# A nanobody against a molybdenum-binding protein

A surface that mixes charged and nonpolar side chains poses a chemical problem: covering the nonpolar parts also strips water from the charges beside them. The mostly helical site examined here was such a surface, on a molybdenum-binding protein with a helix-turn-helix domain from Desulfovibrionaceae. All structures and outcomes below were computed, and none was measured.

Target sequence: MKQERFKLRLKLWIDADGENAFGPGSAALLKGVEETGSLAGAARALGMSYRAAWGRVRKIEARLGEAVLRKRGGNKAGYELTARGHAMLVAYEALFEEMDTLAQARFQELFASPESAGRVRDE

Starting nanobody: QVQLVESGGGLVQAGDSLRLSCAASGRIFSIYKFGWFRQAPGKERERVASISWYGGRTDYADSVKGRFTISRDNAKRTLYLQMNTLKPEDTAVYYCAASDFNGNDYWGQGTQVTVSS

Backbone model:
């Protein structure tokens, strides 16, 4: 095989008490709030209903026992991340990058050969 | 479902600089990690550079360190690759790519860069 046919993809989520507490959807939603300044803007950009977006926020907050969004100060409309919400997002991104880097390197070591992963040469 | 369109490729001489752009549409730009990849004729596609979701972490292939710089402009929804001190070995089709937290990859169509001696 002259091209790599196989790719490693990583999905990462964190459970709390056996329930999904924070994962790819949560990360995308919180980043959307940071970018747009509102949950409605984030939901729209991600193709979610506003109700679904709030449902996800409530699940995150229930699992963490802390708020991750708050209303913007100074009488501005919309929402921003709390310090806890931001810290959670930054930590998740760092963890994902570190694990993906390691996983990709190990994938190359364990599956890479001159013949490519998943293919056996007759040598 | 992000769409990516590369531009800025062309024919240049060794030693020249070139700036590639990648316009992203349709989704929140900040939810993606971005990278530039390249593929020379008869070779496998290789990573050239990557940039984190916030733009604070960058990584480069050894062959381009110190010569190439990846950056992102979230307001313009555009990824850039500044390529300085180009060499004939940099000749390739350059692709921008986006990755989300679900492991999905999205690719542009590519832009040709040719570096003549």
């Amino acid at each position: 095989m002259k091209q790599e046919r196989f790719k490693l993809r990583l999905k990462l989520w964190i459970d709390a008490d056996g329930e999904n507490a924070f994962g790819p959807g949560s990360a995308a939603l919180l980043k959307g709030v940071e970018e747009t300044g509102s949950l409605a803007g984030a939901a729209r950009a991600l193709g979610m209903s506003y109700r679904a977006a709030w449902g996800r926020v409530r699940k995150i907050e229930a699992r963490l026992g802390e708020a991750v969004l708050r209303k913007r100060g100074g009488n501005k409309a919309g929402y921003e991340l709390t310090a806890r919400g931001h810290a959670m997002l930054v930590a998740y991104e760092a963890l994902f990058e570190e694990m993906d880097t390691l996983a990709q390197a190990r994938f190359q070591e364990l599956f890479a050969s001159p013949e490519s992963a998943g293919r056996v040469r007759d040598e | 479902q992000v769409q990516l369109v590369e531009s800025g490729g062309g024919l240049v001489q060794a030693g020249d600089s070139l700036r590639l752009s990648c316009a992203a549409s349709g989704r929140i730009f900040s939810i993606y990690k971005f990278g530039w990849f390249r593929q020379a004729p008869g070779k496998e596609r290789e990573r050239v550079a990557s940039i984190s979701w916030y733009g604070g972490r960058t990584d480069y292939a050894d062959s381009v360190k110190g010569r190439f710089t990846i950056s992102r402009d979230n307001a313009k929804r555009t990824l850039y690759l500044q390529m300085n001190t180009l060499k004939p070995e940099d000749t390739a089709v350059y692709y921008c790519a986006a990755s989300d937290f679900n492991g999905n990859d999205y690719w542009g169509q590519g832009t040709q860069v040719t570096v003549s001696s």

Residues are numbered sequentially along each chain, not by an antibody scheme. Every swap was made in the nanobody, and each design was built on and compared with the incumbent, the best design up to that point.

## The three CDR loops

Design 1 made the swap W53F in CDR2, where Trp53 lay against the target's Lys31, Glu93, Phe96 and Glu97. Predicted binding seemed weaker than for the incumbent. No reliable pose emerged; the smaller ring may have covered too little of this patch.

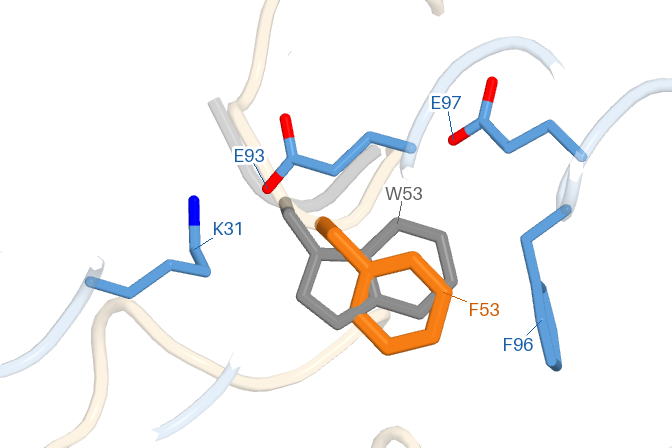
W53F laid onto the earlier pose near target Lys31, Glu93, Phe96 and Glu97, with the old side chain gray, the new one orange and target residues blue. Throughout, dashed lines are the polar contacts of just the one model drawn; only those that persist from model to model count as bonds in the text.

Design 2 carried R27H in CDR1, where Arg27 only grazed the target's Ala45 and Leu46. The swap had no appreciable effect on predicted binding. His27 still brushed Ala45, suggesting that little depended on this side chain.

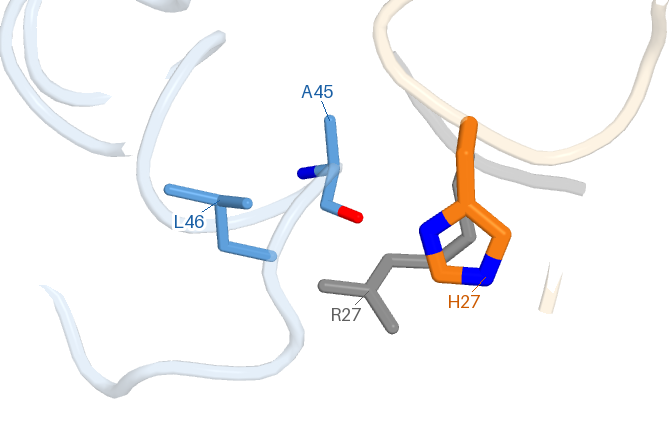
R27H beside target Ala45 and Leu46.

Design 3 combined F101V and N102F in CDR3. Phe101 had rested on the target's Pro24, Ala27, Tyr92, Glu93 and Phe96, and Asn102 on its Lys11 and Pro24. Modelled binding moved sharply downward. The complex could not be placed with confidence. Valine probably underfilled this largely nonpolar patch, though the neighboring swap may also have contributed.

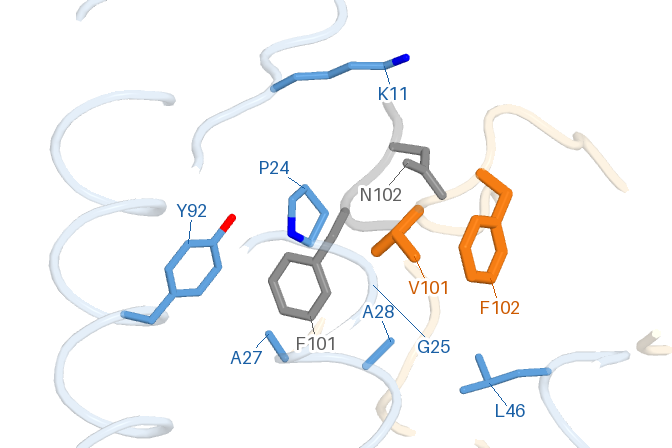
F101V and N102F near target Lys11, Pro24, Ala27 and Tyr92.

Design 4 paired F29H and K33Y in CDR1. Phe29 had marginal contact with the target's Glu35, and Lys33 with its Glu97 and Asp100. This pair tended to worsen predicted binding greatly and left no dependable pose. Such faint contacts hardly explained the drop, although removing a positive charge near acidic residues may have mattered.

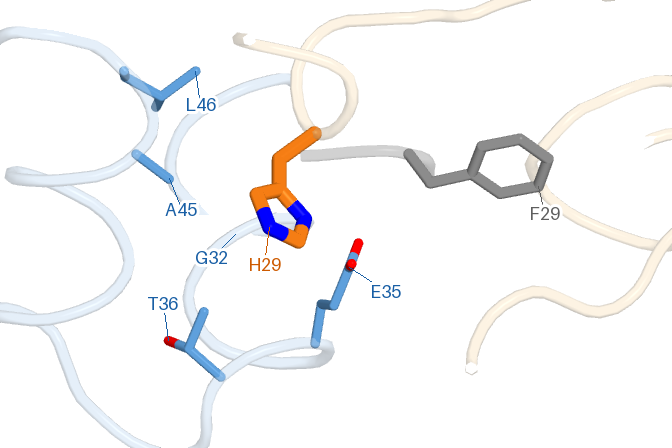
F29H laid onto the earlier pose near target Gly32, Glu35 and Ala45.

Design 5 changed the same two residues through F29W and K33N, and added I31T where Ile31 leaned on the target's Ala28. Together the swaps shifted computed binding unfavorably. The pose was uncertain, and the lost charge, the bulkier ring and the more polar threonine were all possible causes.

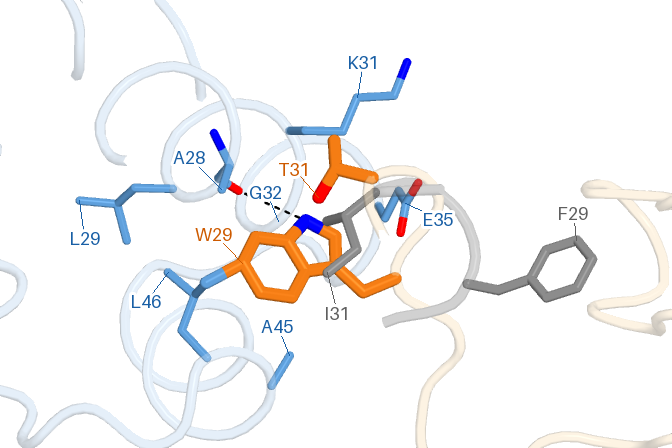
F29W and I31T near target Ala28, Lys31, Gly32 and Glu35.

## CDR2 and the edges of the site

Design 6 joined W53Y, at the tryptophan spanning the target's Lys31, Glu93, Phe96 and Glu97, with D105Y, where CDR3's Asp105 formed a salt bridge to target Arg9. It was predicted to bind about as strongly as the incumbent and was not kept. Tyr53 retained only Glu93, while Tyr105 hydrogen-bonded to target Asp100, so a gain may have offset a loss.

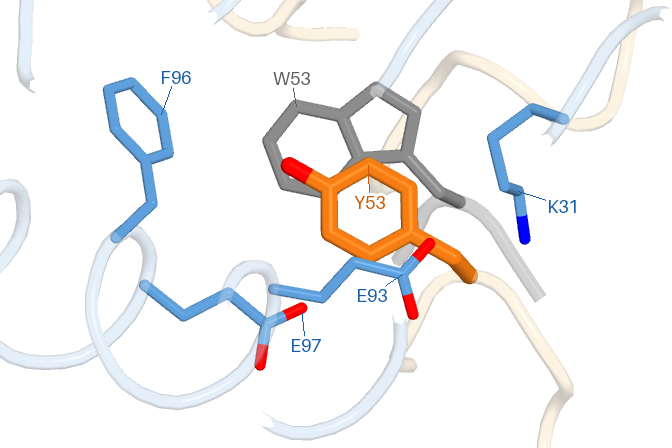
W53Y beside target Lys31, Glu93, Phe96 and Glu97.

Design 7 carried R27Y, at the arginine skimming target Ala45 and Leu46, and W53D, at that same tryptophan. Predicted binding appeared lower than the incumbent's. No pose was well supported. Aspartate would remove the ring and place a negative charge near the target's Glu93 and Glu97, a plausible but unisolated cause.

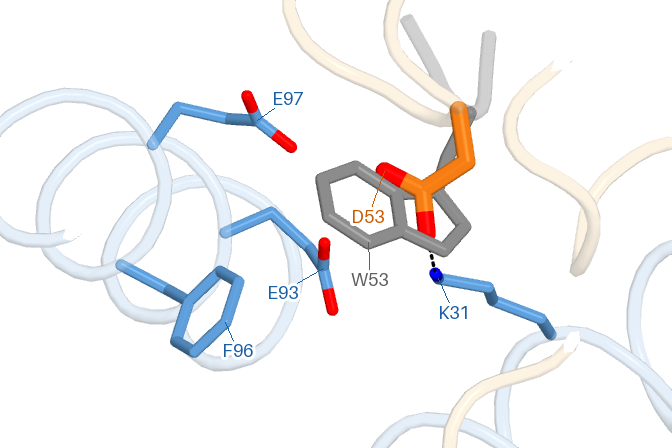
W53D near target Lys31, Glu93, Phe96 and Glu97.

Design 8 introduced S52Y in CDR2, where Ser52 scarcely reached the target's Glu97. The swap left predicted binding essentially unchanged. Tyr52 lay against Glu97 and Asp100 and hydrogen-bonded to the latter, but the pose shifted. The nanobody's Ile28 left target Gly32, Glu35 and Ala45, while its Phe29 settled on Gly32 and Glu35 and its Arg27 on Leu46. Contacts seemed to have been traded without net gain.

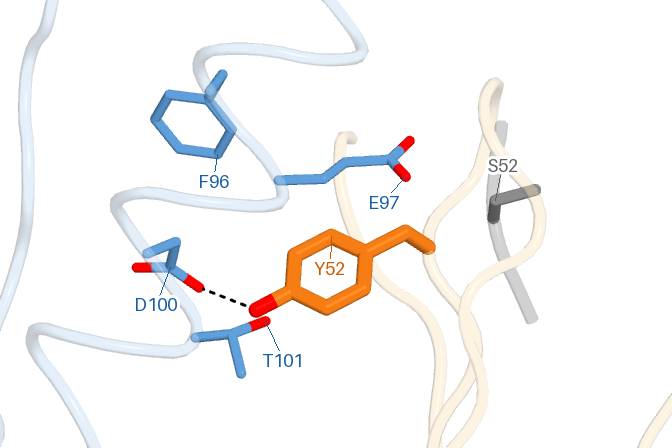
S52Y beside target Phe96, Glu97, Asp100 and Thr101.

## CDR1 and its neighbors along the helices

Design 9 made the swap Y32R in CDR1, where Tyr32 had no persistent contact with the target. Modelled binding moved sharply upward, and this design became the incumbent. Arg32 packed against the target's Phe96 and formed salt bridges with Glu97 and Asp100. Phe29 again displaced Ile28 at target Gly32 and Glu35, and gained a backbone hydrogen bond to Lys31. A similar rearrangement had brought no benefit in design 8, so the likelier cause was arginine's long, cationic side chain suiting an aromatic ring flanked by acids.

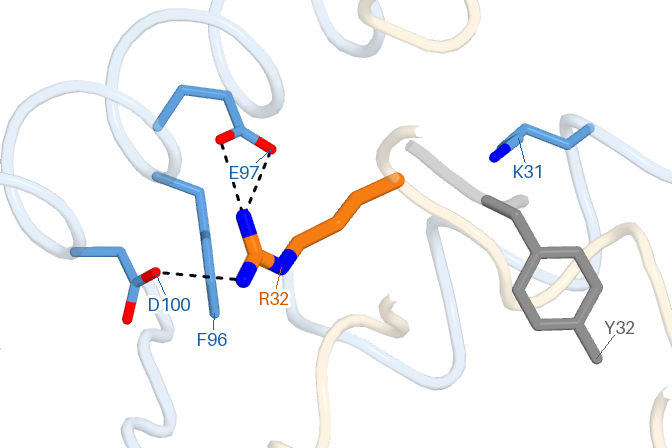
Y32R near target Phe96, Glu97 and Asp100, with the old binder laid onto the new pose.

Design 10 carried K33R, at a lysine that now lay against the target's Glu97 and formed a salt bridge with it. The swap tended to leave predicted binding alone and was not adopted. Arg33 kept the salt bridge, suggesting that either cation could serve.

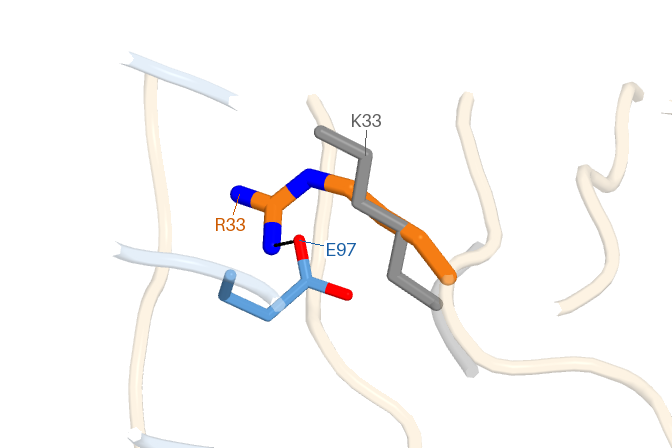
K33R beside target Glu97.

Design 11 repeated K33R at that salt bridge and added F101Q and N102D. Phe101 still occupied the patch around target Pro24, Tyr92 and Phe96, and Asn102 touched target Lys11. The combination shifted computed binding very unfavorably, with no trustworthy pose. Because K33R alone had been neutral, the CDR3 swaps were the probable cause, perhaps through another loss of the ring at position 101.

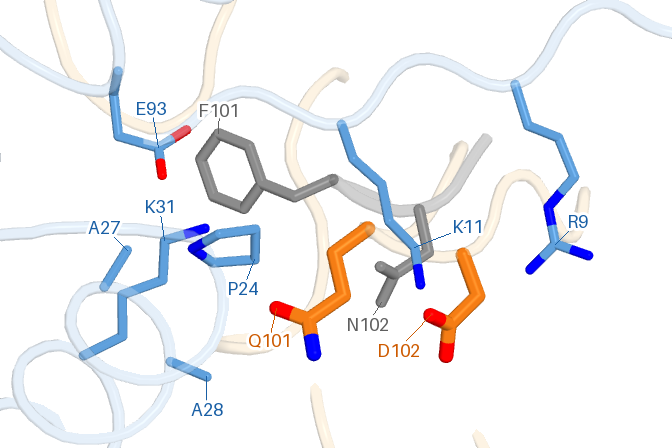
F101Q and N102D near target Arg9, Lys11, Pro24 and Ala27.

Design 12 combined F29H, Y54M and G55A. Phe29 had covered the target's Gly32, Glu35, Thr36 and Ala45. In CDR2, Tyr54 had hydrogen-bonded to target Glu34 and lain along His86, Leu89, Val90 and Glu93, which Gly55 only brushed. The design was predicted to bind less strongly than the incumbent. His29 hydrogen-bonded to Glu35 but left Thr36 and Ala45, and Ala55 gained a backbone bond to Glu93. Met54 kept most of the packing but lost Glu34, and the nanobody's Asp105 lost a salt bridge to target Lys7. These losses may have outweighed the new bonds.

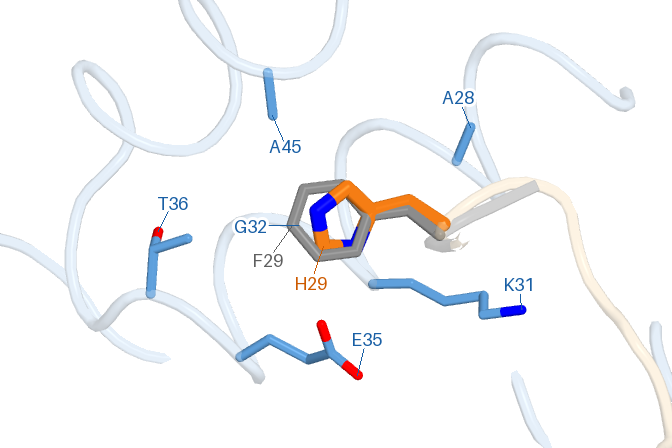
F29H near target Ala28, Lys31, Gly32 and Glu35.

Design 13 tested W53Y alone, with Trp53 now resting on the target's Lys31 and bonded through its backbone to Glu93. Predicted binding seemed weaker than for the incumbent. Tyr53 kept Lys31 and hydrogen-bonded to Glu35, but the bond to Glu93 disappeared. The nanobody's Ser52 also lost Glu93, and Phe29 lost its backbone bond to Lys31. In this pose, the larger indole apparently helped seat both loops.

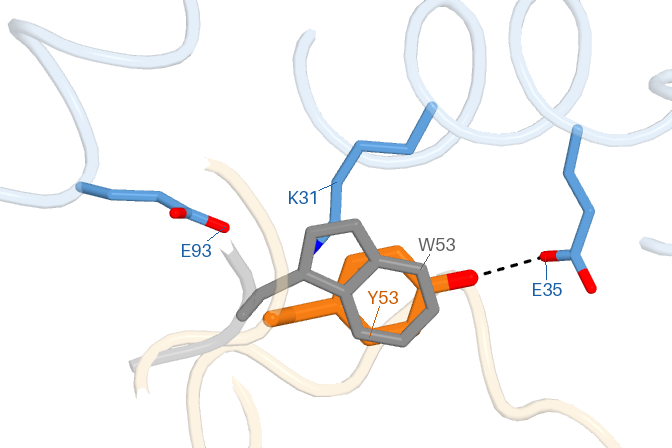
W53Y beside target Lys31, Glu35 and Glu93.

## The helical face and the adjoining basic loop

Design 14 brought together F29S, K33R and F101Y. Phe29 had lain over the target's Gly32, Glu35, Thr36 and Ala45, Lys33 had paired with Glu97, and Phe101 had filled the patch around Pro24 and Phe96. The swaps improved predicted binding, and all three were carried forward. Ser29 hydrogen-bonded to the backbone of target Ala28 and packed on Ala28 and Lys31. Tyr101 kept the nonpolar contacts and added a hydrogen bond to Lys31. Arg33 retained Glu97, which the nanobody's Ser52 now also touched. As K33R alone had been neutral, the new hydroxyls probably helped, though neither was tested separately.

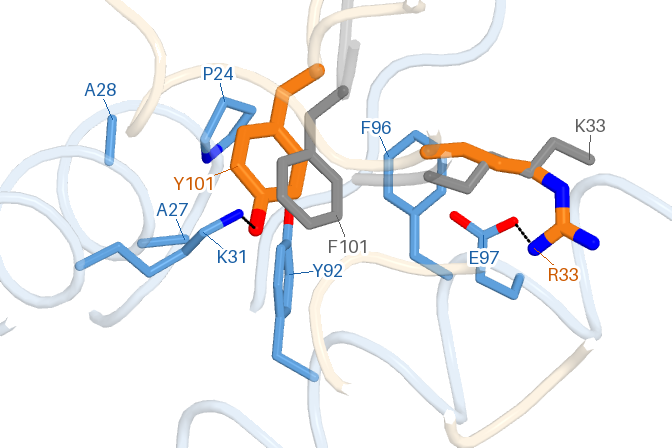
F101Y and K33R near target Pro24, Lys31, Tyr92, Phe96 and Glu97.

Design 15 paired R33Y and S52Q. Arg33 had formed a salt bridge with the target's Glu97, while Ser52 had hydrogen-bonded to Glu93 and sat against Glu97. Modelled binding fell steeply, and no pose was reliable. As in designs 4 and 5, position 33 had lost its charge, although the longer glutamine may also have crowded the helix.

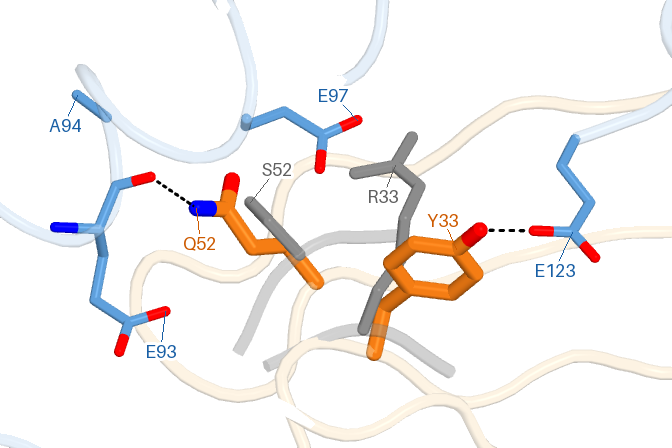
S52Q and R33Y near target Glu93, Ala94 and Glu97.

Design 16 carried Y54R, at the tyrosine bonded to the target's Glu34 and lying along His86, Leu89, Val90 and Glu93. The swap tended to leave predicted binding as it was, so the incumbent stayed. Arg54 formed salt bridges with Glu34 and Glu93 but gave up His86 and Leu89. The nanobody's Ser52 and Trp53 lost their bonds to Glu93, while its Arg32, Arg57 and Gly103 gained contacts. The new ion pairs seemed only to repay what was lost.

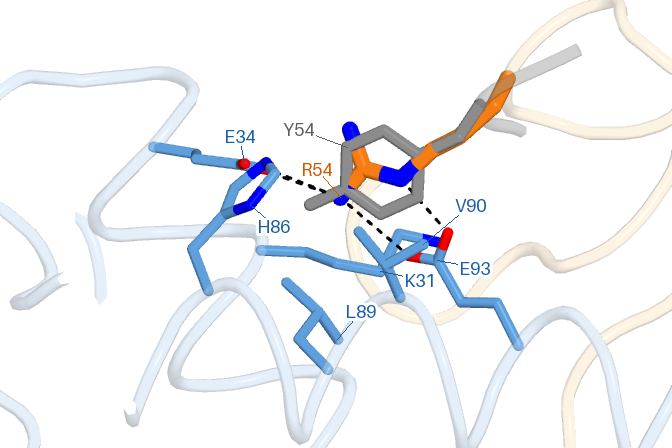
Y54R beside target Glu34, His86, Leu89, Val90 and Glu93.

Design 17 combined S30T in CDR1, where Ser30 grazed the target's Ala28, with N104D in CDR3, where Asn104 hydrogen-bonded to target Arg9. The pair shifted computed binding favorably, giving a new incumbent. Asp104 formed a salt bridge with Arg9, Thr30 remained peripheral, and Arg33 gained a salt bridge to target Asp100. Better charge pairing was the likely reason, though neither swap was isolated.

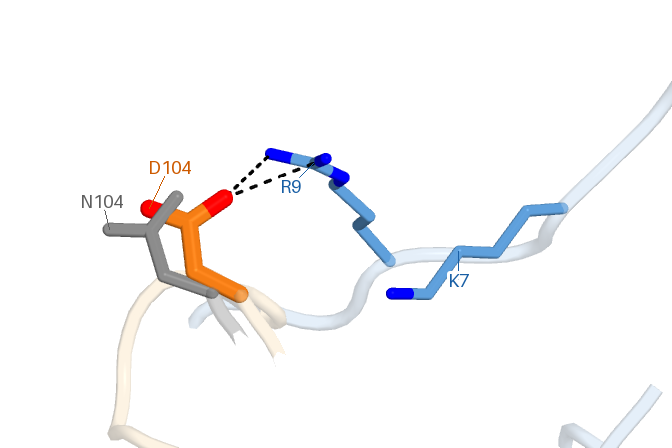
N104D beside target Lys7 and Arg9.

Design 18 carried T30L, W53R and D105A. Thr30 had brushed the target's Ala28 and Leu46, Trp53 had lain on Lys31 and Glu35 with a backbone bond to Glu93, and Asp105 had paired with Lys7. It was predicted to bind far less strongly than the incumbent. The pose was unresolved. Losing the indole, placing a cation beside Lys31 or removing the partner of Lys7 could each have contributed.

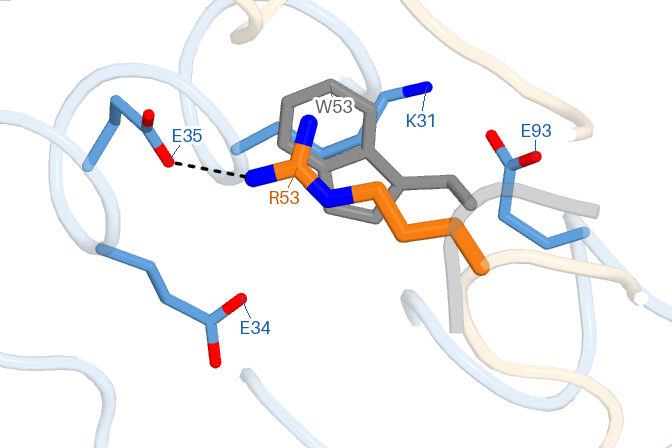
W53R near target Lys31, Glu34, Glu35 and Glu93.

## The assembled interface

Design 17 was the best overall, with a confidently modelled interface and much stronger predicted binding than the starting nanobody. It carried F29S, S30T, Y32R, K33R, F101Y and N104D.

Final nanobody: QVQLVESGGGLVQAGDSLRLSCAASGRISTIRRFGWFRQAPGKERERVASISWYGGRTDYADSVKGRFTISRDNAKRTLYLQMNTLKPEDTAVYYCAASDYNGDDYWGQGTQVTVSS

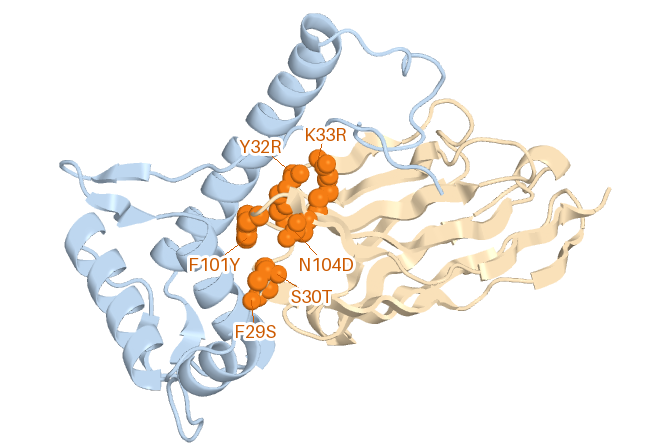
The whole final complex, with the target pale blue, the binder pale orange and side chains that differ from the start as orange spheres.

The predictions favored matching the target's charges region by region. Its Glu97 and Asp100 were best met by arginine at nanobody position 32, the clearest single gain, with lysine or arginine at 33. Its Lys7 and Arg9 paired with aspartates at 105 and 104, and its Glu35 with framework Arg77.

Aromatic residues carried much of the remaining interface: tryptophan at 53 against target Lys31 and Glu35, and tyrosine or phenylalanine at 101 against Pro24, Ala27, Tyr92 and Phe96. Position 54 accepted tyrosine or arginine, both able to bond with target Glu34. Serines at 29 and 52 supplied close hydrogen bonds to target Ala28 and Glu93.

The predictions argued against replacing Trp53 and, with less certainty because other swaps came along, against an uncharged residue at 33, a nonaromatic one at 101, or histidine or tryptophan at 29. New contacts brought no predicted gain where they merely displaced existing ones.